Engineer: The target is RelE, the toxin of a bacterial addiction module, and the binder is a nanobody.

Target sequence: MSRIVTFYKTIDGRCPIQYFLDSLPSKVTQKVTWILSLLEDLDVVPSSYFKKLVGTEEIWECRIQFGSNAYRIFCFFVDNSVIVLTHGFIKKSQKIPKYEIEKAEAYRRDFLERRKRHE

Starting nanobody: EVQLVESGGGLVQPGGSLRLSCAASGRDFEDDFDGWYRQAPGKGRELVAGIPDDDWFDGYADSVKGRFTISRDNAKNTLYLQMNSLRPEDTAVYYCAFRRPDRVVRILRSKSYWGQGTLVTVSS

A model of the two together, with the target as the first chain:
Amino acid sequence: MSRIVTFYKTIDGRCPIQYFLDSLPSKVTQKVTWILSLLEDLDVVPSSYFKKLVGTEEIWECRIQFGSNAYRIFCFFVDNSVIVLTHGFIKKSQKIPKYEIEKAEAYRRDFLERRKRHE
Amino acid sequence: EVQLVESGGGLVQPGGSLRLSCAASGRDFEDDFDGWYRQAPGKGRELVAGIPDDDWFDGYADSVKGRFTISRDNAKNTLYLQMNSLRPEDTAVYYCAFRRPDRVVRILRSKSYWGQGTLVTVSS
């Protein structure tokens, strides 16, 4: 079973995850691309790369370790076969900032509301 | 144009060893992401061992760490998986796969190229 990874876009057409990816060094982008391909191709992805975010209903995190930096990309599922990436950030401490979680949840709500209105 | 042919599978007793090979044509390993994957009967496909790169190599499944070693020979366009201390739970069809990194990560329609698989059976 394969999945499709896609990018959330705001109603005015901005793409937060694309801005984040554009800011990364090329070696990091290569690793990100590889990890995202695992999400599309594997039924089970190792938790070192992909894990449900504790304390949320539906937010998942892609986990990218490169050198001394820990990168995170938040995402959510639609219909078990589509993964929507919301945004990314560099993890600066052991705790993920609350505002990053709130942002992902808001983007998810926006995506789902607009999808419903077009169905 | 890209073709991958796995070989080296077979029947082996527990504790034995096998070396899998994945011969590639129509590609250059140097910039591609390579890996070995497996699918046991009734299970989903899982990562066994990923790309050996010093900066971000962390791709062995916990169940195979210390027993399996991925390597590649760029001159021969061949990816290898050395499997030691084999156990019955290692029984699966093993696949090699590679991805060409997309320089621009806009839409993740990267192509995965898979071989046909080689069966490894670990049984007394």
């Amino acid at each position: 079973m394969s999945r499709i990874v896609t990018f959330y876009k705001t109603i005015d057409g901005r793409c937060p995850i694309q801005y984040f990816l554009d800011s990364l060094p090329s070696k990091v982008t290569q690793k990100v691309t590889w990890i995202l391909s695992l999400l599309e191709d594997l039924d089970v992805v190792p938790s070192s790369y992909f894990k449900k975010l504790v304390g949320t209903e539906e937010i998942w995190e892609c986990r990218i370790q490169f050198g001394s930096n820990a990168y995170r990309i938040f995402c959510f599922f639609v219909d078990n076969s589509v993964i929507v990436l919301t945004h990314g950030f560099i993890k600066k401490s052991q705790k993920i900032p609350k505002y990053e979680i709130e942002k992902a949840e808001a983007y998810r709500r926006d995506f789902l509301e607009r999808r419903k209105r077009h169905e | 144009e890209v073709q991958l042919v796995e070989s080296g599978g077979g029947l082996v007793q527990p504790g034995g060893s096998l070396r899998l090979s994945c011969a590639a044509s129509g590609r250059d390993f140097e910039d591609d992401f390579d890996g070995w994957y497996r699918q046991a009967p009734g299970k989903g496909r899982e990562l066994v061992a990923g790309i050996p790169d010093d900066d971000w190599f962390d791709g062995y499944a916990d169940s195979v760490k210390g027993r399996f070693t991925i390597s590649r020979d760029n001159a021969k366009n061949t990816l290898y998986l050395q499997m030691n201390s084999l156990r019955p739970e290692d029984t699966a069809v093993y696949y090699c796969a590679f991805r060409r990194p997309d320089r621009v990560v806009r839409i993740l329609r990267s192509k995965s190229y898979w071989g046909q698989g080689t069966l490894v059976t670990v049984s007394s």

Where does it sit?

Analyst: Mainly along the target helix carrying Gln30, Lys31, Trp34, Ser37 and Asp41, reaching out to the target's Tyr49 and Phe66. Numbering is sequential along each chain, with no antibody scheme. All structures and binding effects here are computed predictions, not measurements.

Engineer: The first trial swaps the binder's Pro101 to Ala, in CDR3, where the proline has no steady hold on the target. Which way does affinity shift?

Analyst: Upward, by prediction, so this becomes the working design. Alanine makes no steady contact either, and hydrogen bonds from CDR2 to target Lys31 and Tyr49 are lost, so the contacts don't explain the gain. Removing proline's backbone constraint may let the loop settle better.

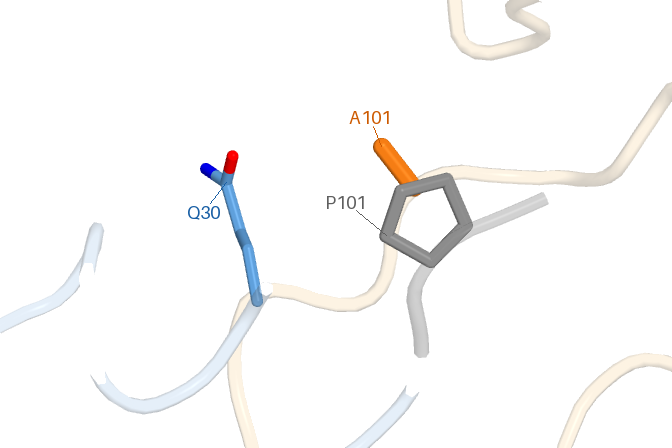
Pro101 to Ala near target Gln30, with the old side chain gray, the new one orange and target residues blue. Only one of the repeated predictions is pictured each time, with dashes for its possible hydrogen bonds; some don't hold up in repeat predictions, and the text doesn't count them.

Engineer: Next come Gly50 to Asp and Asp55 to Gly in CDR2, with Arg103 to Asn in CDR3. Gly50 grazes target Trp34, Asp55 rests against target Phe66, and Arg103 has no regular partner. Would binding suffer?

Analyst: Yes, it is predicted to, and the swaps are dropped. The variant cannot be placed reliably on the target. A charge crowded against Trp34 could be costly, but no single swap can be blamed.

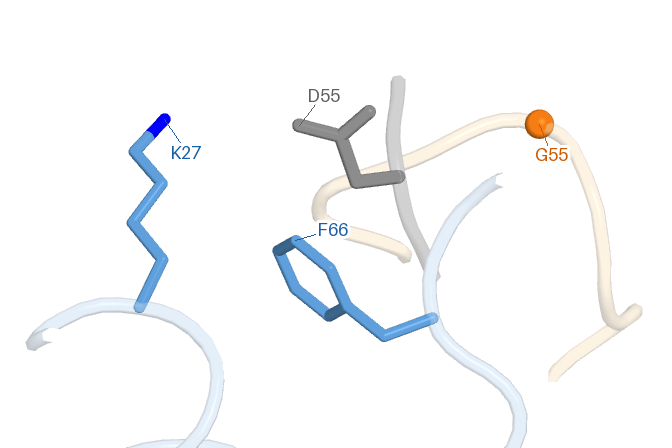
Asp55 to Gly, overlaid on the earlier pose, with target Lys27 and Phe66.

Engineer: Consider Trp56 to Tyr, Gly59 to Phe and Asp102 to Thr. In CDR2, Trp56 lies against target Lys31, Trp34 and Phe66, and Gly59 brushes target Tyr49. Asp102 in CDR3 touches nothing consistently. Worth it?

Analyst: Probably not; binding is predicted to fall, so the working design stands. No dependable pose emerges. Tyrosine may cover less surface, or phenylalanine may not fit where glycine does.

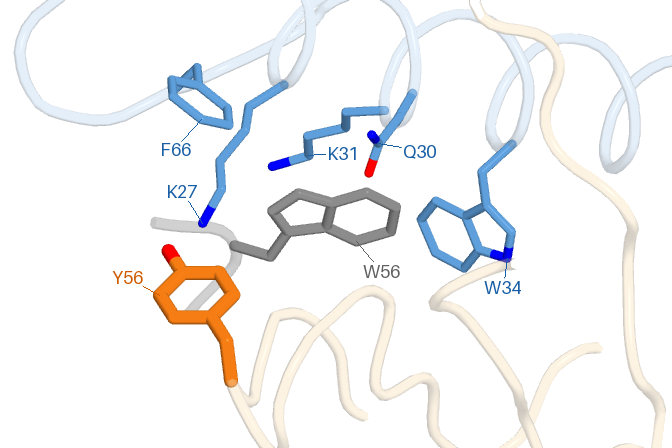
Trp56 to Tyr, overlaid on the earlier pose, with target Lys27, Gln30, Lys31, Trp34 and Phe66.

Engineer: In CDR3, Arg106 contacts target Gln18 and forms a salt bridge with target Asp22. Which direction does Arg106 to Asp move affinity?

Analyst: Neither; predicted affinity is about unchanged, and the swap isn't kept. Aspartate holds no partner, while binder Ile107 gains contact with target Thr33. Either that compensates or the salt bridge contributes little.

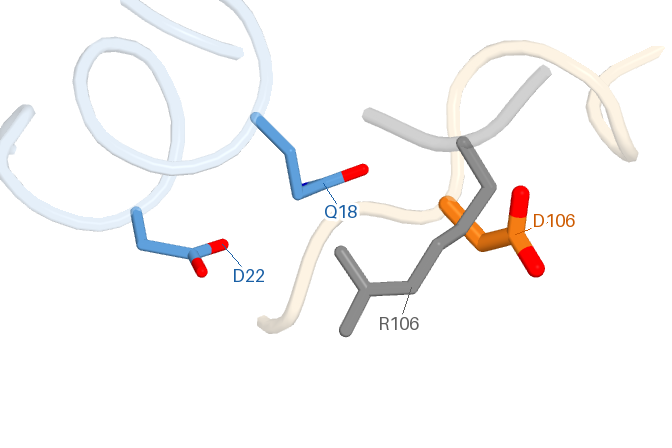
Arg106 to Asp, with target Gln18 and Asp22.

Engineer: Asp58 in CDR2 has a backbone hydrogen bond with target Tyr49. Would Asp58 to Trp hurt binding?

Analyst: Yes, a large loss is predicted, and aspartate stays. The variant has no trustworthy pose. A bulky ring probably fits poorly where a small, acidic residue sits near the target's Tyr49 and positively charged Lys31.

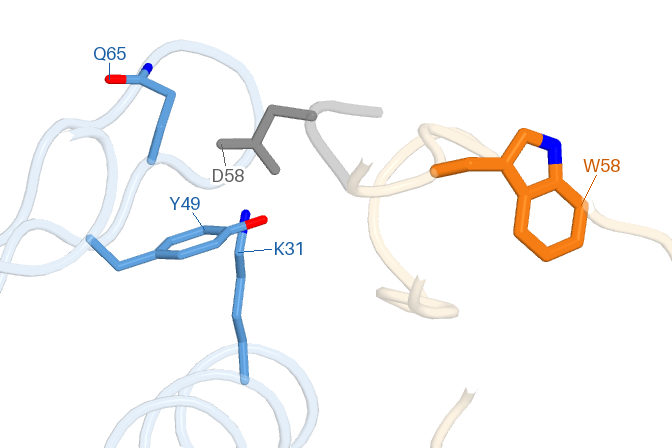
Asp58 to Trp, overlaid on the earlier pose, with target Lys31, Tyr49 and Gln65.

Engineer: What about Ser112 to Asn? This CDR3 serine only skims target Asp41. Is it worth making?

Analyst: Probably not; weaker binding is expected, so serine remains. The pose is too uncertain to show new contacts. There may be little room for a longer side chain beside Asp41.

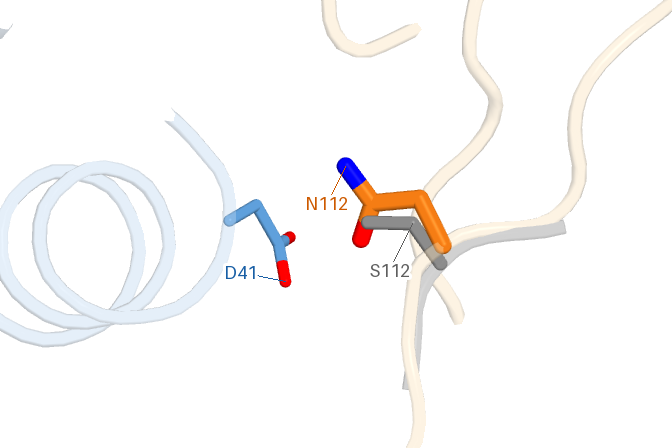
Ser112 to Asn, with target Asp41.

Engineer: Now Phe57 to Gly in CDR2 and Ile107 to Thr in CDR3. Phe57 lightly touches target Gly67, and Ile107 grazes target Val5 and Phe7. Where does affinity go?

Analyst: It is predicted to stay about level, and neither swap is carried forward. Neither new residue has a steady contact. Binder Asp55 and Trp56 gain backbone hydrogen bonds with target Gly67 and Lys31, while binder Asp58 loses its bond to Tyr49. These changes may cancel.

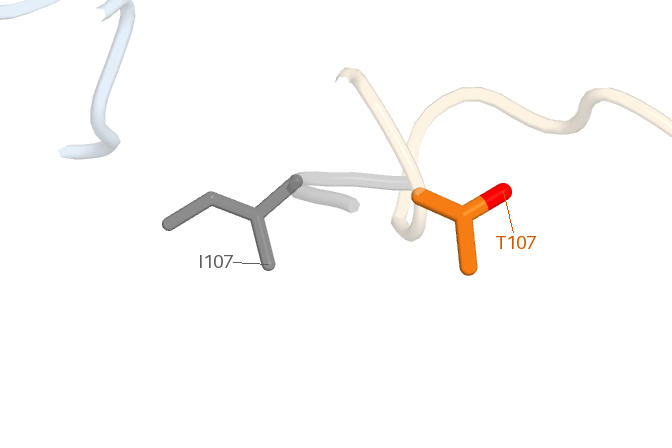
Ile107 to Thr, with the old binder laid onto the new pose.

Engineer: Take Pro52 to Leu in CDR2 with Leu108 to Thr in CDR3. Neither old residue steadily touches the target in the working design. Would binding suffer?

Analyst: No, it is predicted to improve, and both join the working design. Leu52 just reaches target Gln30, and Thr108 has no steady partner. Binder Arg99 gains a hydrogen bond to target Ser37, and binder Ala101 settles against Gln30. The loops may sit better along the helix, though the credit can't be divided.

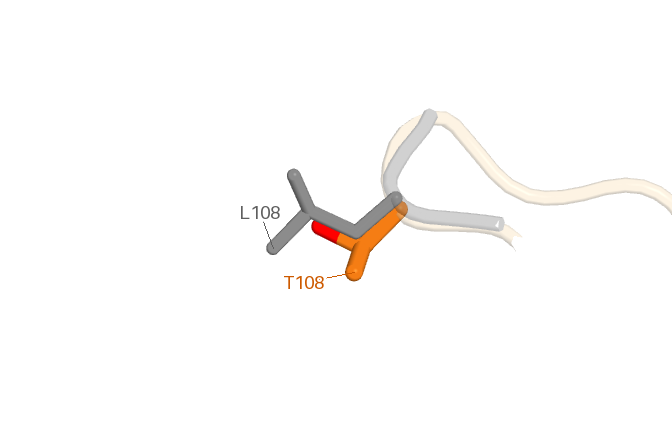
Leu108 to Thr, with no target residue close enough to draw.

Engineer: Within CDR3, how about Arg99 to His plus Ile107 to Leu? Arg99 lies against target Ser37 and hydrogen bonds to it, and Ile107 rests on target Thr6 and Phe7. Worthwhile?

Analyst: Probably not; predicted binding drops, and both are discarded. Histidine keeps the Ser37 contacts and adds target Trp34, but leucine retains only Phe7. Binder Val105 lets go of target Gln18 and Thr29, and binder Arg109 of target Leu36. Either swap might be loosening CDR3.

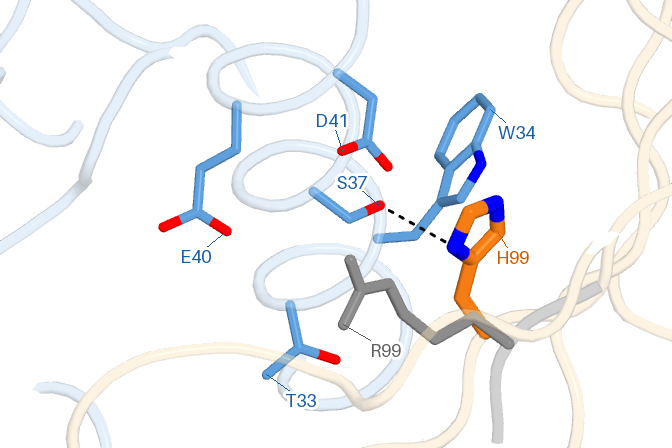
Arg99 to His, with target Thr33, Trp34, Ser37, Glu40 and Asp41.

Engineer: This trial combines Asp53 to Leu and Phe57 to Tyr in CDR2 with Arg106 to Gln. Asp53 forms a salt bridge with target Lys27, and Phe57 now lies against target Lys31 and Trp34. Arg106 contacts target Gln18 and pairs with Asp22. Up or down?

Analyst: Down, by prediction, so none is kept. Tyrosine adds target Tyr49, but both salt bridges vanish, leaving Leu53 grazing target Gln30 and Gln106 grazing target Phe7. Since Arg106 to Asp is tolerated, the lost Lys27 pairing is a likelier cause, though it isn't isolated.

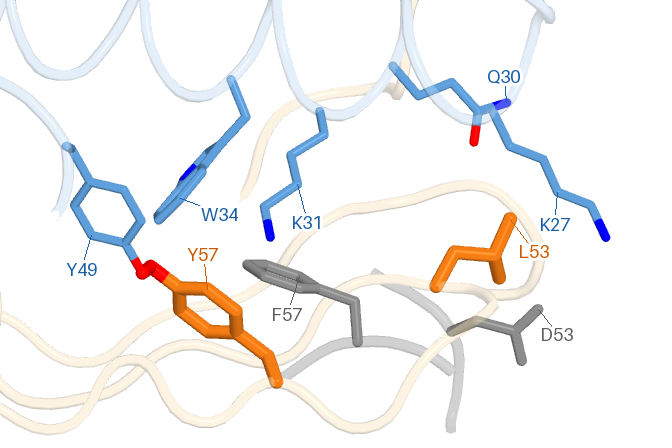
Phe57 to Tyr and Asp53 to Leu, with target Lys27, Gln30, Lys31, Trp34 and Tyr49.

Engineer: Suppose we swap Trp56 to Leu, Phe57 to Ile and Arg103 to Thr. Trp56 now touches target Lys27 and Phe66, Phe57 meets target Lys31 and Trp34, and Arg103 brushes target Thr29. Does binding suffer?

Analyst: No, a gain is predicted, and all three enter the working design. Leu56 keeps Phe66, Ile57 has no steady contact, and Thr103 skims target Ser26 and Thr29. Binder Asp58 gains a salt bridge with Lys31, plus packing and a hydrogen bond with target Tyr49. Smaller neighbours may give that aspartate room to engage.

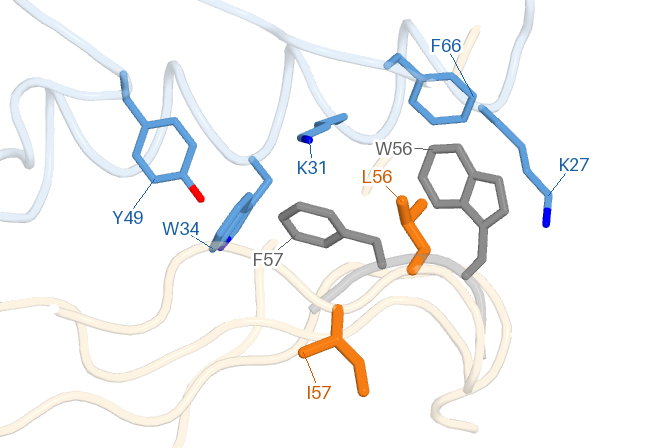
Trp56 to Leu and Phe57 to Ile, with target Lys27, Lys31, Trp34, Tyr49 and Phe66.

Engineer: Binder Arg106 now has no lasting target contact. Is Arg106 to Gly worth it?

Analyst: Probably not; binding is predicted to fall sharply, so arginine stays. Glycine has no steady partner either, so contacts offer no explanation. Given that aspartate is tolerated in an earlier design, the trouble may be glycine's flexibility more than the lost charge.

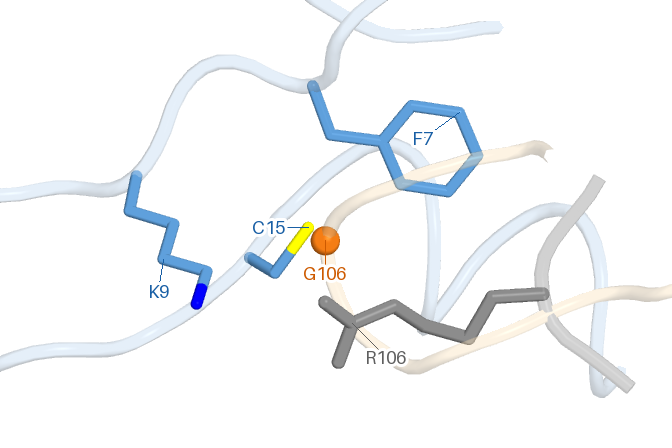
Arg106 to Gly, with the old binder laid onto the new pose beside target Phe7, Lys9 and Cys15.

Engineer: Binder Arg99 now rests on target Ser37 and forms salt bridges with target Glu40 and Asp41. Which way does Arg99 to His alone shift affinity?

Analyst: Steeply downward in the prediction, and it is rejected. Histidine again touches target Trp34 and hydrogen bonds to Ser37, but the salt bridges go, as does binder Gly59's backbone bond with target Tyr49. Short and mostly neutral, histidine probably suits this acidic patch less than arginine, which fits both trials containing it.

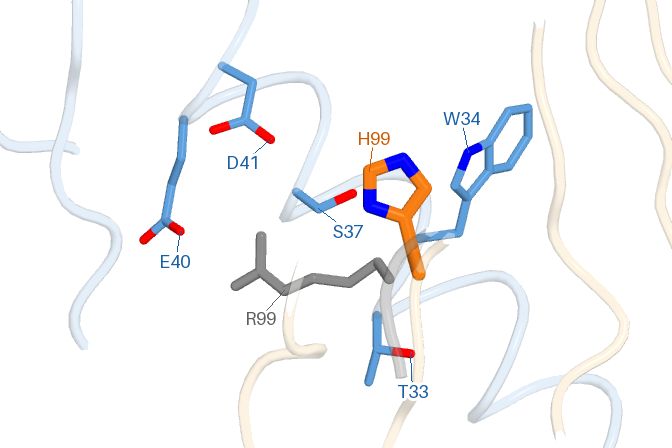
Arg99 to His, with target Thr33, Trp34, Ser37, Glu40 and Asp41.

Engineer: Asp54 in CDR2 makes no steady contact. Would Asp54 to Glu cost any binding?

Analyst: No, binding is expected to improve, and the working design takes it. Glutamate also lacks a steady partner. Binder Leu52 gains contact with target Lys27, while binder Arg99 loses its bridge to target Asp41. A small CDR2 adjustment is possible, but the contacts don't clearly explain the gain.

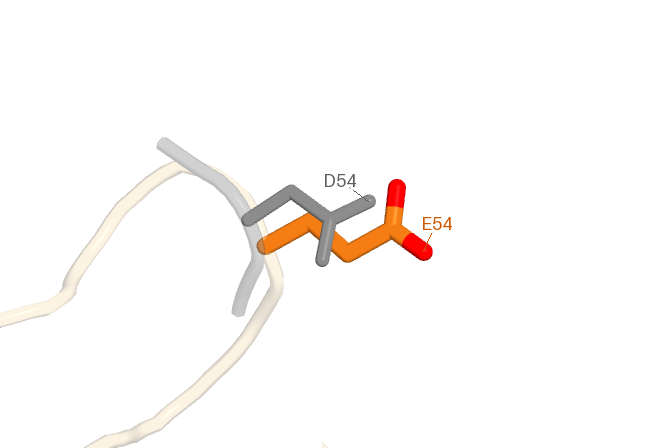
Asp54 to Glu, with no target residue close enough to draw.

Engineer: In CDR1, Phe33 sits against target Gln30, Lys31 and Trp34. Would Phe33 to Pro pay off?

Analyst: Probably not; modelled binding weakens, and phenylalanine is retained. Proline keeps Gln30 and Trp34 but misses Lys31. Binder Leu52 trades target Lys27 and Gln30 for Lys31, and binder Ile107 leaves target Thr33. The aromatic ring likely covers this helix face better, and proline may also distort CDR1.

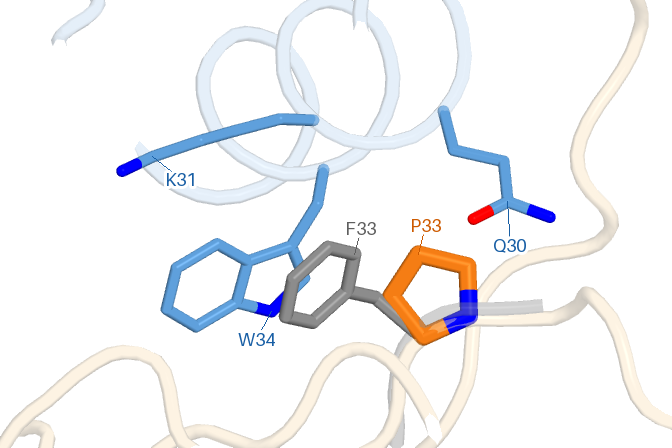
Phe33 to Pro, with target Gln30, Lys31 and Trp34.

Engineer: Binder Thr103 currently has no consistent partner. How does Thr103 to Arg, restoring the starting residue, move affinity?

Analyst: Downward, by prediction, so threonine stays. Arginine only grazes target Ser26, Thr29 and Gln30, and the pose shifts. Binder Val105 gains contacts with target Gln18, Leu21 and Thr29, but binder Phe33, Tyr37 and Leu52 lose contacts with target Lys31, Trp34 and Lys27, respectively. The smaller threonine may allow better seating on the helix.

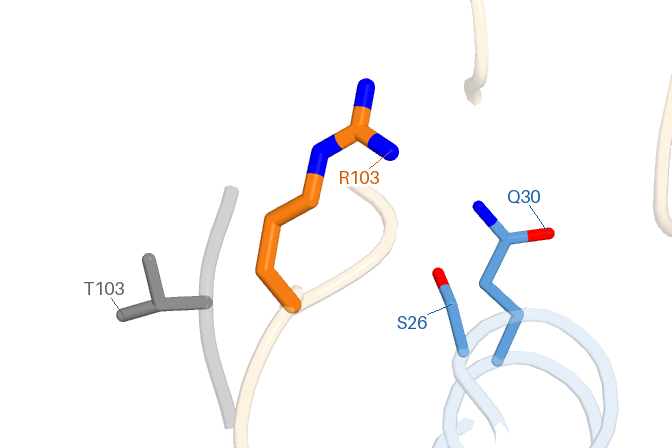
Thr103 to Arg, with the old binder laid onto the new pose beside target Ser26 and Gln30.

Engineer: Ser110 in CDR3 doesn't touch the target steadily. Is Ser110 to Pro worth making?

Analyst: Probably not; a large drop in binding is predicted, and it is set aside. Proline finds no steady partner. Contacts appear elsewhere, including binder Arg109 on target Leu36, but binder Phe33, Leu52 and Ile107 lose target Lys31, Lys27 and Thr33, respectively. Proline may force an unfavorable loop shape.

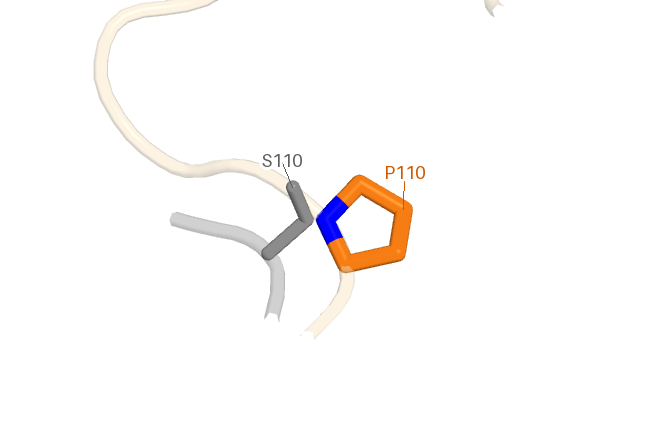
Ser110 to Pro, with no target residue close enough to draw.

Engineer: Which design is best overall?

Analyst: The one carrying Pro52 to Leu, Asp54 to Glu, Trp56 to Leu, Phe57 to Ile, Pro101 to Ala, Arg103 to Thr and Leu108 to Thr. It is predicted to bind far better than the start, with moderate confidence in its interface.

Final nanobody: EVQLVESGGGLVQPGGSLRLSCAASGRDFEDDFDGWYRQAPGKGRELVAGILDEDLIDGYADSVKGRFTISRDNAKNTLYLQMNSLRPEDTAVYYCAFRRADTVVRITRSKSYWGQGTLVTVSS

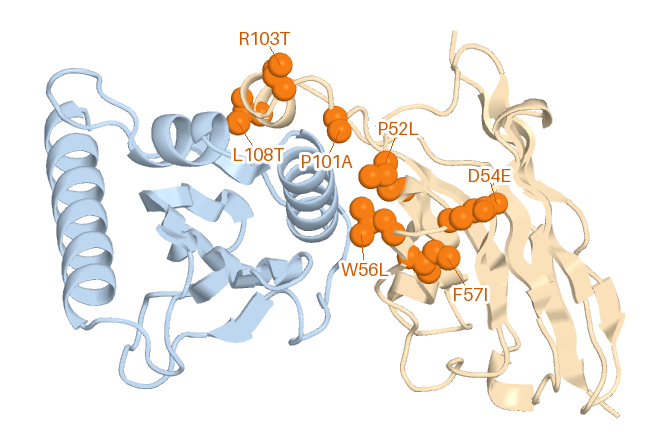
The whole final complex, with the target pale blue, the binder pale orange and side chains that differ from the start as orange spheres.

Engineer: So what does this target want from a binder?

Analyst: The predictions favor hydrophobic cover along the target helix, with matching charges toward either end. Binder Phe33 and framework Tyr37 and Leu47 surround target Trp34, while binder Leu56 is enough to meet target Phe66. Acidic binder Asp53 and Asp58 pair with target Lys27 and Lys31, and Asp58 and the neighbouring Gly59 hydrogen bond to target Tyr49. At the acidic end, the binder's long, positive Arg99 reaches target Glu40, and its small, polar Ser112 bonds to target Asp41.

In the binder, the predictions also favor Glu54, Ala101 and Thr103 over the starting residues. They argue against tryptophan at 58, histidine at 99, asparagine at 112, proline at 33 or 110, and glycine at 106. Even loop positions without a steady target contact can matter, probably through the shape they give the loop.